Side-chain swaps in a minibinder against a Streptomyces lectin-like protein

An exposed β-strand poses a twofold chemical problem: its backbone needs hydrogen-bond partners, while the nonpolar side chains around it need shelter from water. The site studied here, on a ricin-type beta-trefoil lectin domain-like protein from Streptomyces, combined such a strand with flanking loops that carried arginine, histidine and leucine.

Target sequence: MGHRSTPPAPRTADRGRIRIHSFAWDLNARTATLSVTSGVNQDVTLISRRGMTSVATTATVTPSSLGTHARKVSLTAGQRTDFTVSLLSGFFRLENRRSGKVLDVTSGSTADGATLIQWGWSGSENQQWRLQPDADGSFRLVARHSGKVVDSPGGSTQGAQLIQWRDGTSDNQRWRVVDAGGGHVRLVNVRNGLRADVEGGSADNGAKVIQWPVGDGTNQQWRLVAL

Starting minibinder, 85 residues: MKKFIKLFIYWLENGVGIAYFIDENGNERKAVAFDEDDEQPLLIVPPSDLSDEPEVVEAEILEEQPNELLVETEDGKKLELYLDN

Backbone model:
Amino acid sequence: MGHRSTPPAPRTADRGRIRIHSFAWDLNARTATLSVTSGVNQDVTLISRRGMTSVATTATVTPSSLGTHARKVSLTAGQRTDFTVSLLSGFFRLENRRSGKVLDVTSGSTADGATLIQWGWSGSENQQWRLQPDADGSFRLVARHSGKVVDSPGGSTQGAQLIQWRDGTSDNQRWRVVDAGGGHVRLVNVRNGLRADVEGGSADNGAKVIQWPVGDGTNQQWRLVAL
Amino acid sequence: MKKFIKLFIYWLENGVGIAYFIDENGNERKAVAFDEDDEQPLLIVPPSDLSDEPEVVEAEILEEQPNELLVETEDGKKLELYLDN
């Protein structure tokens, strides 16, 4: 009796003439691959309790009016449509919308208090993250190399640099993943409401990742890219 | 002080629904509702599933976040609501 079982196959309320031809989980990549045919032209809504980082397909995918736990996929009658759904569980890189660089733990340090920066994607594990869900719908952001989490330092205010720290129970280590449009999200700290933000909108390697109030800048927007 | 909400829920599968309600500012909100006890990693929902009459449910708000609610219905069912925006 394990606490982690193979996820169930996707289900449909098959009143819209959807046929699922195939389904497979890739448990290491935290993805589902699907092949479906719709009997009519229609937009279907994919719904995931854990949310989705991406839906890869040749079909048109649009945001859903139901929020970030849903995606709309346009199906053409009689056309077999294949797609891959990447869930928020699994490792990913966090690409900054402005710079194209990724969230990085400075120098690959495993120490508590190591700072977070942006850096060009190298594939190193200090640039790879997973979401650990909590019951309230928030997440910890867990660095692959260290097992430590993104932390808003205690007592800090806007402009403070984010750090990695050993996993704990405090809400300064909890983040909401909030839709920012265009396939991007804001990472919003539960304790203080501040967002993960590349300082000054910099495009440089080594630029600090800080906490900052919401703004229009794409330097506060991130894409979760499945590995 | 207890807060209550009136939900109009179109159930899709056991434990997953589309909920509508009027928020405290008078705005219509939409949410995906999950029964706390269910594991549903992925659903594919055609538009025709929204044509049925909704279940009208009164629920107590147990936890409130800007885009999430945890509520408990009169019959004791706990629902996680992930709101639109």
């Amino acid at each position: 009796m394990g606490h982690r079982s193979t996820p169930p196959a996707p289900r449909t309320a098959d009143r819209g003439r959807i046929r699922i031809h195939s389904f497979a989980w890739d448990l290491n990549a935290r993805t589902a691959t699907l092949s479906v045919t719709s009997g009519v032209n229609q937009d279907v809504t994919l719904i995931s309790r854990r949310g989705m980082t991406s839906v890869a397909t040749t079909a048109t995918v649009t945001p859903s009016s139901l929020g970030t736990h849903a995606r709309k996929v346009s199906l053409t009658a009689g056309q077999r449509t294949d797609f891959t759904v990447s869930l928020l569980s699994g490792f990913f890189r966090l690409e900054n919308r402005r710079s194209g660089k990724v969230l990085d733990v400075t120098s690959g340090s495993t120490a508590d208090g190591a700072t977070l920066i942006q850096w060009g994607w190298s594939g190193s594990e200090n640039q790879q993250w997973r979401l650990q869900p909590d019951a309230d719908g928030s997440f910890r952001l867990v660095a692959r190399h260290s097992g430590k989490v993104v932390d808003s330092p205690g007592g800090s205010t806007q402009g403070a640099q984010l750090i990695q720290w050993r996993d704990g129970t405090s809400d300064n280590q909890r983040w909401r993943v909030v839709d920012a449009g265009g396939g991007h999200v804001r990472l919003v700290n539960v304790r203080n409401g501040l967002r993960a933000d590349v300082e000054g909108g910099s495009a440089d390697n080594g630029a600090k990742v800080i906490q900052w109030p919401v703004g229009d800048g794409t330097n506060q927007q991130w894409r979760l890219v499945a590995l | 002080m207890k807060k209550f909400i009136k939900l109009f829920i179109y159930w899709l599968e056991n434990g997953v629904g589309i909920a509508y309600f009027i928020d405290e500012n008078g705005n219509e909100r939409k949410a995906v509702a999950f029964d706390e006890d269910d594991e549903q990693p992925l659903l594919i929902v055609p538009p025709s599933d929204l044509s049925d009459e909704p279940e009208v449910v009164e629920a107590e708000i147990l936890e409130e976040q800007p885009n999430e609610l945890l509520v408990e219905t009169e019959d004791g069912k706990k629902l996680e609501l992930y709101l639109d925006n």

Every structure and every verdict on binding came from prediction, not measurement.

In the starting model, binder Leu43 and Val45, on strand 4, paired backbone to backbone with target Ile47 and Thr45. Binder Leu42 and Ile44 lay among the target's leucines and valines. Binder Ile18, Lys30, Val32 and Asp84 surrounded target Leu66, while binder Phe34, Glu36, Asp38 and Glu80 engaged target Arg49. Each step made one swap in the working design, the best variant up to that point, and was judged against it.

Step 1. The modeled complex suggested that Val32Ala, versus the starting design, loosened binding to the target. Val32, on binder strand 3, had rested against target Leu66, and with alanine there the binder could not be placed reliably. Losing two methyl groups probably left that loop leucine poorly covered. Valine stayed.

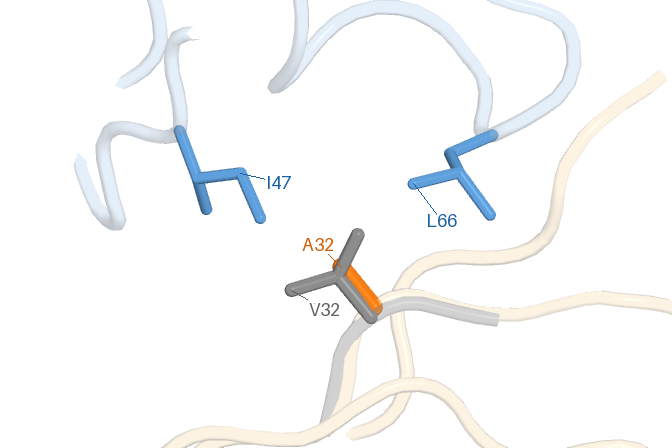
Val32Ala overlaid on the earlier pose, with the old side chain in gray, the new one in orange, and target Ile47 and Leu66 in blue. Each close-up shows one of several predicted models, with close polar atoms joined by dashes; only those that persist from model to model count as bonds in the text.

Step 2. Once Gln65Thr was made, the predicted interaction was about the same as in the working design. Neither residue at this position on binder strand 5 kept a steady contact with the target, which likely explained the tolerance. Binder Ile44 picked up target Leu34 without evident benefit, and the swap was not kept.

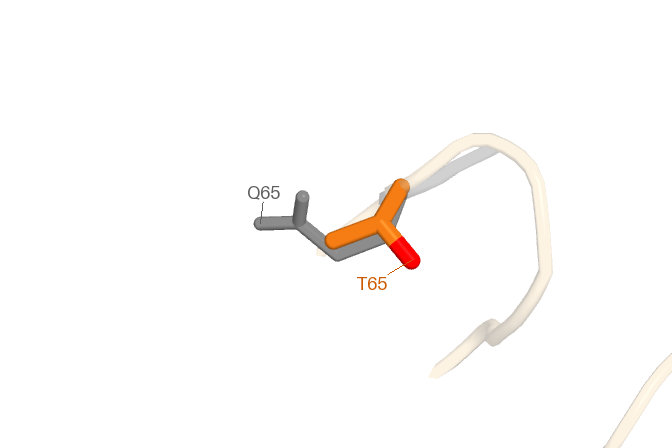
Gln65Thr, with the old binder laid onto the new pose and no target residue near enough to draw.

Step 3. Val45Gln left predicted affinity roughly level with the working design. Glutamine preserved the strand 4 backbone hydrogen bond to target Thr45 but gave up valine's packing against target Ile47. Elsewhere, binder Glu13 and Asn14 reached target Ala13 and Arg11, and binder Leu42 lost target Val85. The backbone bond may have mattered more than the side chain, or the gains and losses may have canceled. Val45 was retained.

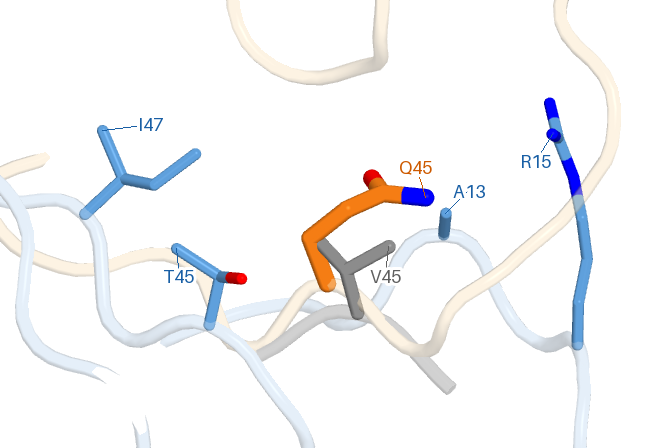
Val45Gln beside target Ala13, Arg15, Thr45 and Ile47.

Step 4. Modeling suggested that Pro46Phe weakened binding relative to the working design. Pro46, in the binder loop just after strand 4, had lain against target Gly16. The variant gave no dependable pose. A phenyl ring may have been too bulky so near the target backbone, or the loop may have needed proline's rigidity. The swap was dropped.

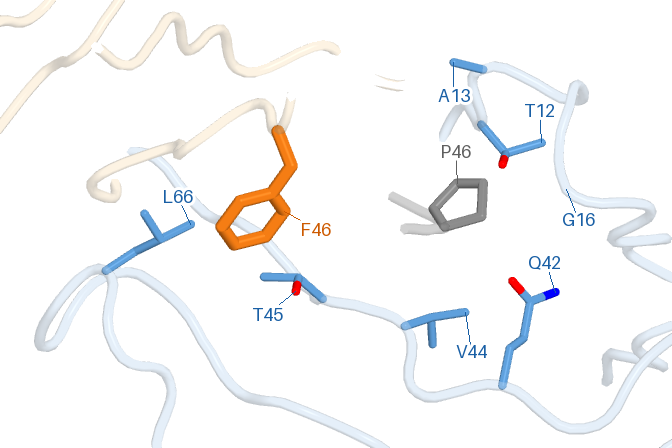
Pro46Phe overlaid on the earlier pose, among target residues including Gly16, Gln42, Val44 and Thr45.

Step 5. With Leu42Trp in place, the predicted interaction was undermined. Leu42, in the binder loop leading into strand 4, had nestled against target Leu34 and Val85, and no trustworthy arrangement emerged with tryptophan. Both side chains are hydrophobic, so the likely trouble was fitting a broad, rigid indole into space suited to leucine. Leu42 remained.

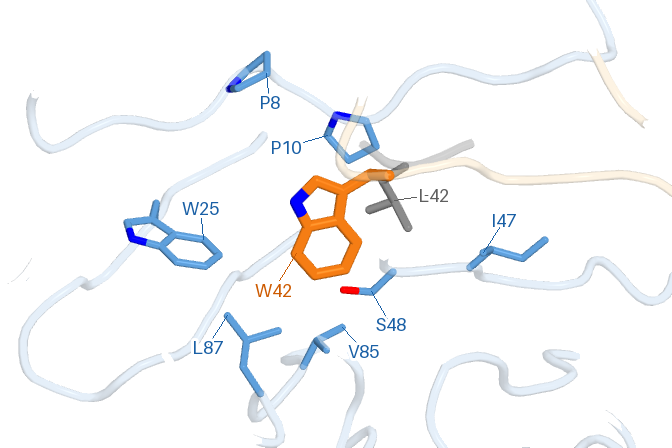
Leu42Trp among target residues including Trp25, Val85 and Leu87.

Step 6. For Ile18Ser, predicted affinity was diminished versus the working design. Binder Ile18, on strand 2, had formed part of the cover over target Leu66. The serine variant could not be docked with confidence, plausibly because a short, polar side chain offered the leucine little nonpolar surface. Isoleucine was kept.

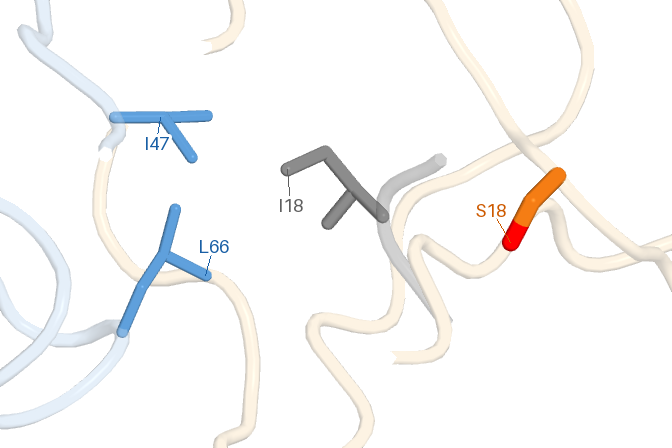
Ile18Ser overlaid on the earlier pose, near target Ile47 and Leu66.

Step 7. The model indicated that Tyr82Ser loosened binding compared with the working design. Tyr82, on binder strand 7, had leaned on target His69, and without it the binder's placement became uncertain. Serine retained a hydroxyl but lacked the ring's reach and flat face, which were probably what suited the histidine. The swap was set aside.

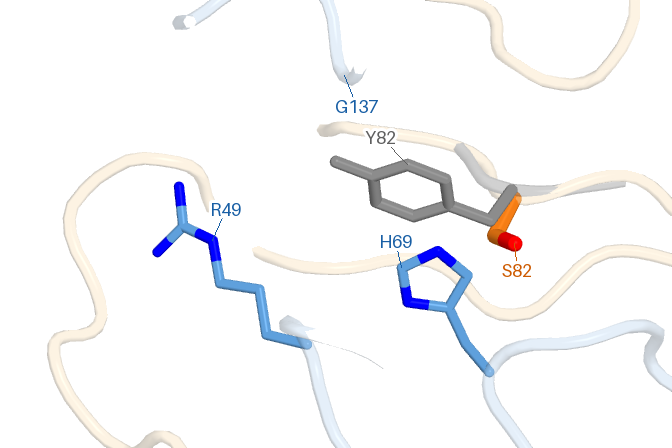
Tyr82Ser overlaid on the earlier pose, with target Arg49, His69 and Gly137.

Step 8. After Glu39Gln, the computed interaction stayed about as strong as in the working design. The glutamate, in a binder loop, had no lasting partner, whereas the neutral amide hydrogen-bonded to target Arg4. Binder Pro41 added a backbone bond to target Arg49 and binder Ile44 met target Leu34, but binder Lys30 stopped packing against target Leu66. A bond so near the end of the target chain may have been worth little, and Glu39 stayed.

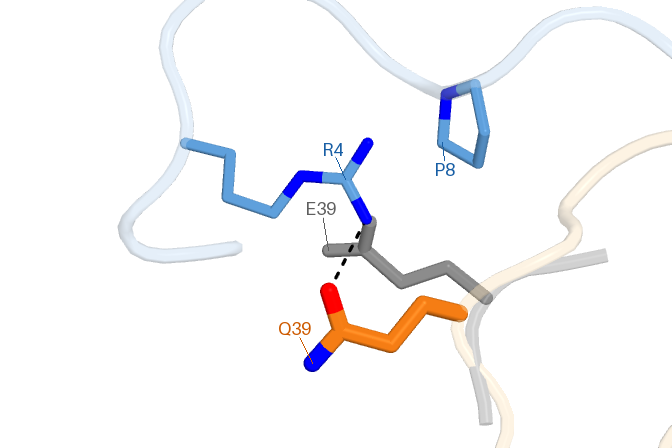
Glu39Gln with target Arg4 and Pro8, the old binder laid onto the new pose.

Step 9. Pro47Tyr came out with lower predicted affinity than the working design. Binder Pro47 had touched target Gln42 from the loop beyond strand 4, and the tyrosine variant found no well-defined pose. As at binder position 46, a large aromatic had replaced a compact, constraining ring, so added bulk and lost rigidity were both possible causes. Proline was retained.

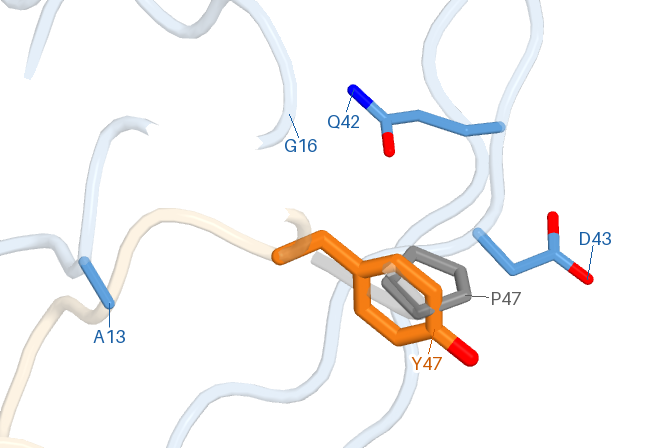
Pro47Tyr overlaid on the earlier pose, near target Ala13, Gly16, Gln42 and Asp43.

Step 10. The modeled complex suggested that Val32Leu tightened binding over the working design. Valine had reached only target Leu66, while leucine extended from strand 3 to target Ile47 and His69 as well. Binder Asn14, Asp38 and Leu42 also gained polar contacts with target Arg11. Alanine, valine and leucine thus ranked in order of size, consistent with progressively filling a gap between the target's strand and its neighboring loop. Val32Leu entered the working design.

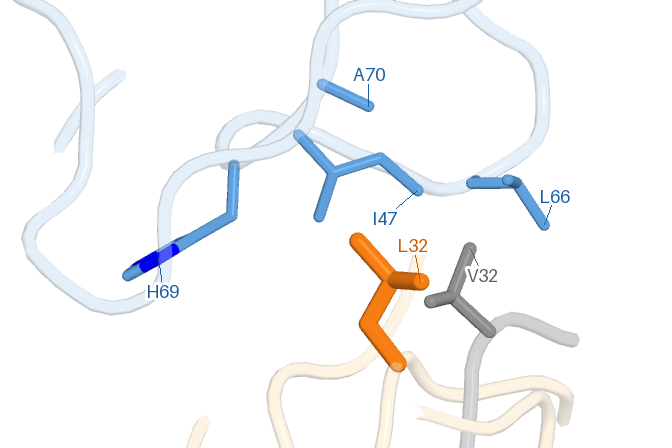
Val32Leu with target Ile47, Leu66, His69 and Ala70.

Step 11. Once Leu12Tyr was added, the predicted interaction was strengthened. Leu12, on binder strand 1, had only grazed target Ala13 and Ile47, but tyrosine settled against Ile47, presumably because its longer side chain spanned the distance. Binder Val16 also met that isoleucine, binder Asp35 gained a backbone hydrogen bond to target Arg49, and binder Ile44 reached target Leu34. Hydrogen bonds from binder Asn14 and Lys30 to target Arg11 and Ser65 were lost, as was binder Leu42's contact with target Pro10. The working design became Leu12Tyr + Val32Leu.

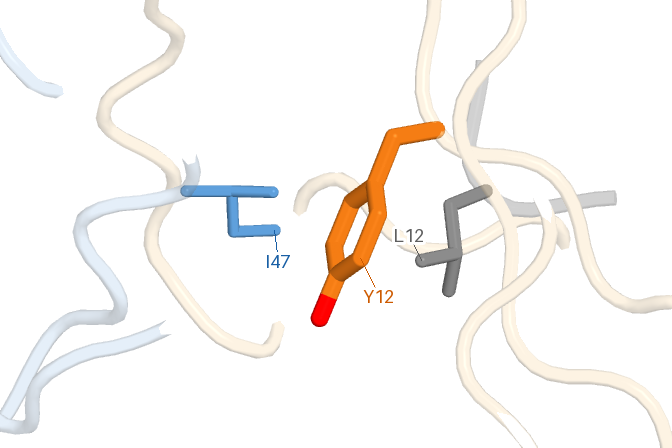
Leu12Tyr next to target Ile47.

Step 12. With Phe34Leu, predicted affinity fell far below that of the working design. From binder strand 3, the phenyl ring had spread across target Ile47, Ser48, Arg49 and His69. Leucine held only Arg49, and the salt bridge from binder Glu80 to that arginine disappeared. The ring probably both covered the patch and helped orient the arginine, which a smaller aliphatic group could not match. Phe34 stayed.

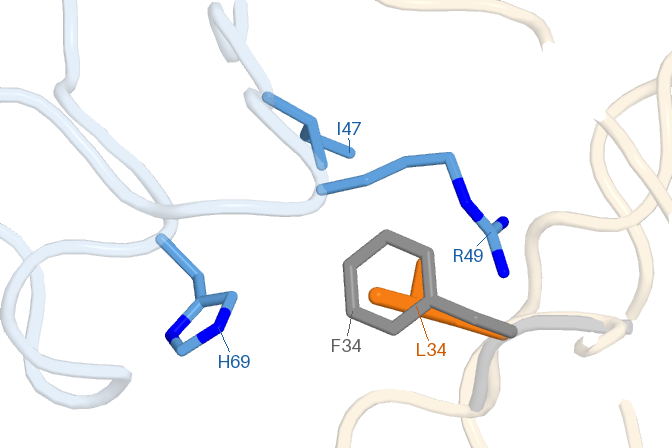
Phe34Leu with target Ile47, Arg49 and His69, the old binder laid onto the new pose.

Step 13. According to the model, Ile44Val loosened binding versus the working design. Binder Ile44 had reached from strand 4 to target Leu34, Val44, Leu46 and Phe83. Valine, one carbon smaller, lost Leu34 and Phe83, and the pose shifted. New hydrogen bonds joined its backbone to target Arg11 and Thr12, and binder Lys30 to target Ser65, but apparently did not repay the shallower hydrophobic packing. The swap was dropped.

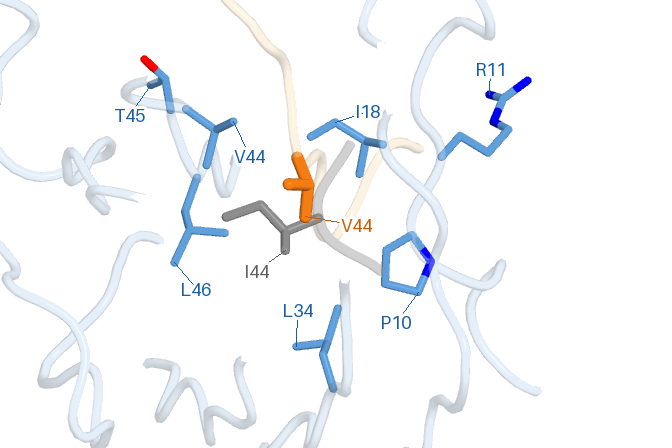
Ile44Val among target residues including Arg11, Leu34, Val44 and Leu46.

Step 14. When Leu43Tyr was made, the computed interaction grew stronger. Both residues, on binder strand 4, paired with the backbone of target Ile47 and lay against that residue. The only new contact was between binder Pro41 and target Phe23, so the contacts did not clearly explain the gain. Tyrosine's preference for β-strands may have steadied the pairing. The working design became Leu12Tyr + Val32Leu + Leu43Tyr.

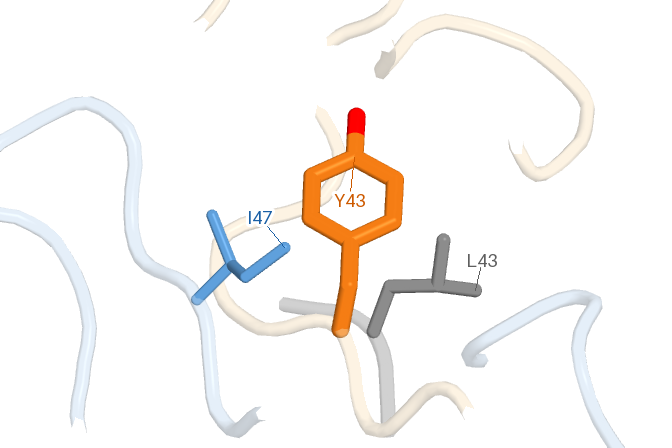
Leu43Tyr alongside target Ile47.

Step 15. For Val16Pro, predicted affinity improved over the working design. Proline, on binder strand 2, touched target Ile47 just as valine had. Binder Ile44 gained target Ile20 and binder Ser48 hydrogen-bonded to the backbone of target Arg15, while binder Phe34 and Tyr43 lost packing against target Ser48 and Ile47, respectively. Proline often disrupts strands, but here its fixed backbone angle may have favored a slightly better seating; the mixed contact changes left the cause open. Val16Pro was carried forward.

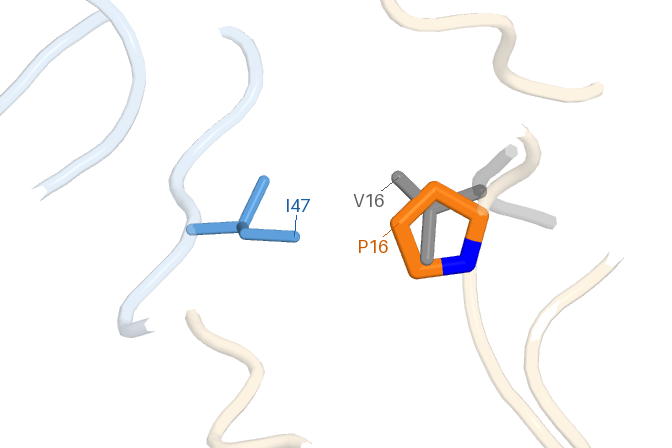
Val16Pro beside target Ile47.

Step 16. The modeled complex suggested that Glu36Gln did not appreciably change binding from that of the working design. This binder loop residue held target Arg49 through its backbone both before and after, which probably made the side-chain charge dispensable. The pose moved, and binder Ser48 lost its bond to target Arg15. The swap was not adopted.

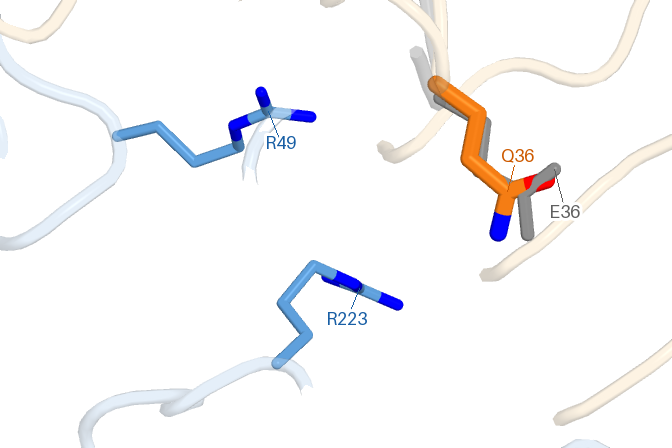
Glu36Gln with target Arg49 and Arg223, the old binder laid onto the new pose.

Step 17. Once Asp38Thr was made, the predicted interaction was largely preserved. In the same binder loop, threonine maintained aspartate's backbone hydrogen bond to target Arg49, again suggesting that the acid itself was not required. Binder Asp37 gained a salt bridge to target Arg4 and binder Lys30 a hydrogen bond to target Ser65, while binder Glu36 and Ser48 released target Arg49 and Arg15. Asp38 remained in the working design.

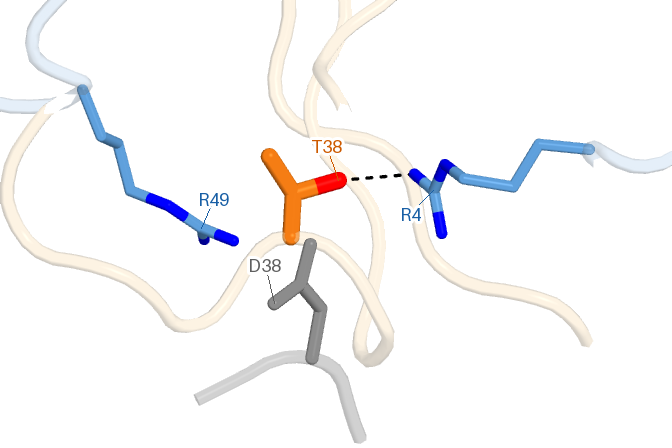
Asp38Thr with target Arg4 and Arg49.

Step 18. Ile18Lys left predicted affinity diminished versus the working design. The isoleucine on binder strand 2 had covered target Leu66, whereas lysine made no persistent contact. The pose shifted, separating binder Lys30 from target Leu66, binder Pro41 from target Phe23, and binder Leu42 from target Ala32. Since short, polar serine and long, charged lysine both fared worse, the position appeared to need a nonpolar side chain. Isoleucine was kept.

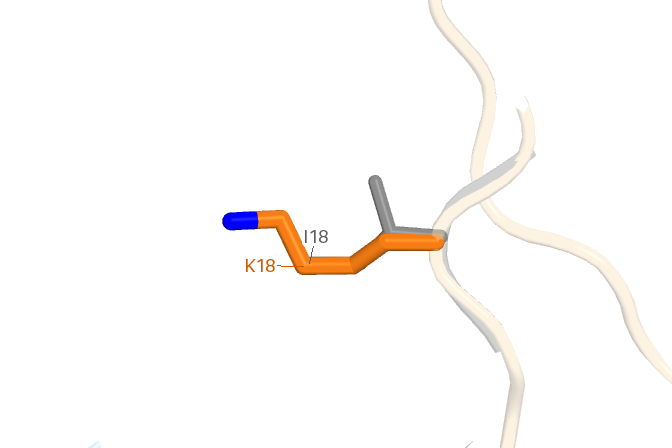
Ile18Lys, with the old binder laid onto the new pose and no target residue within drawing range.

The best design overall was Leu12Tyr + Val16Pro + Val32Leu + Leu43Tyr. It ranked far above the start in predicted binding, and its interface was modeled with confidence.

Final sequence: MKKFIKLFIYWYENGPGIAYFIDENGNERKALAFDEDDEQPLYIVPPSDLSDEPEVVEAEILEEQPNELLVETEDGKKLELYLDN

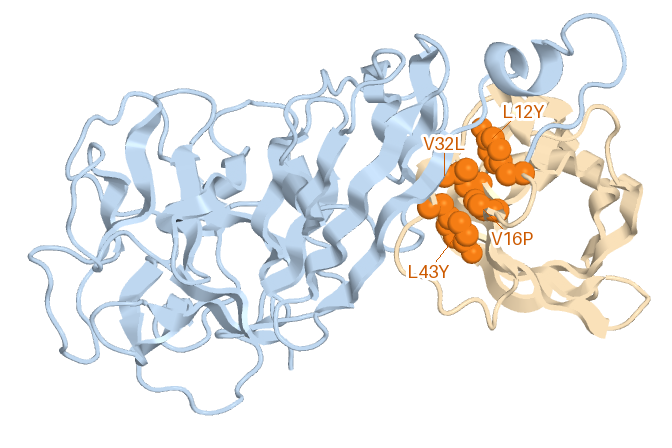
The whole final complex, with the target in pale blue, the binder in pale orange, and the side chains changed from the start as orange spheres.

Taken together, the predictions favored a binder that paired its backbone at positions 43 and 45 with target Ile47 and Thr45, and backed that pairing with closely fitted hydrophobic side chains. On the binder, Leu42 was preferred to tryptophan and Ile44 to valine, with the final Ile44 surrounded by target Ile18, Ile20, Leu34, Val36, Val44, Leu46 and Phe83. Tyrosine did better than leucine at binder position 43.

The models also favored broad cover over target Ile47, Leu66 and His69. This came from the binder's aromatic Tyr12, Phe34 and Tyr82, its aliphatic Ile18 and Leu32, and its compact Pro16. Target Arg49 was held by the binder's Phe34 and Tyr82 rings, a salt bridge from Glu80, and the backbone at positions 35, 36 and 38.

The changes to avoid, by these predictions, were removing the ring at binder position 34 or 82, shrinking 32 or 44, placing a polar or charged group at 18, and putting large aromatics in place of Leu42, Pro46 or Pro47. The polar swaps tried at binder positions 36, 38, 39, 45 and 65 made little difference.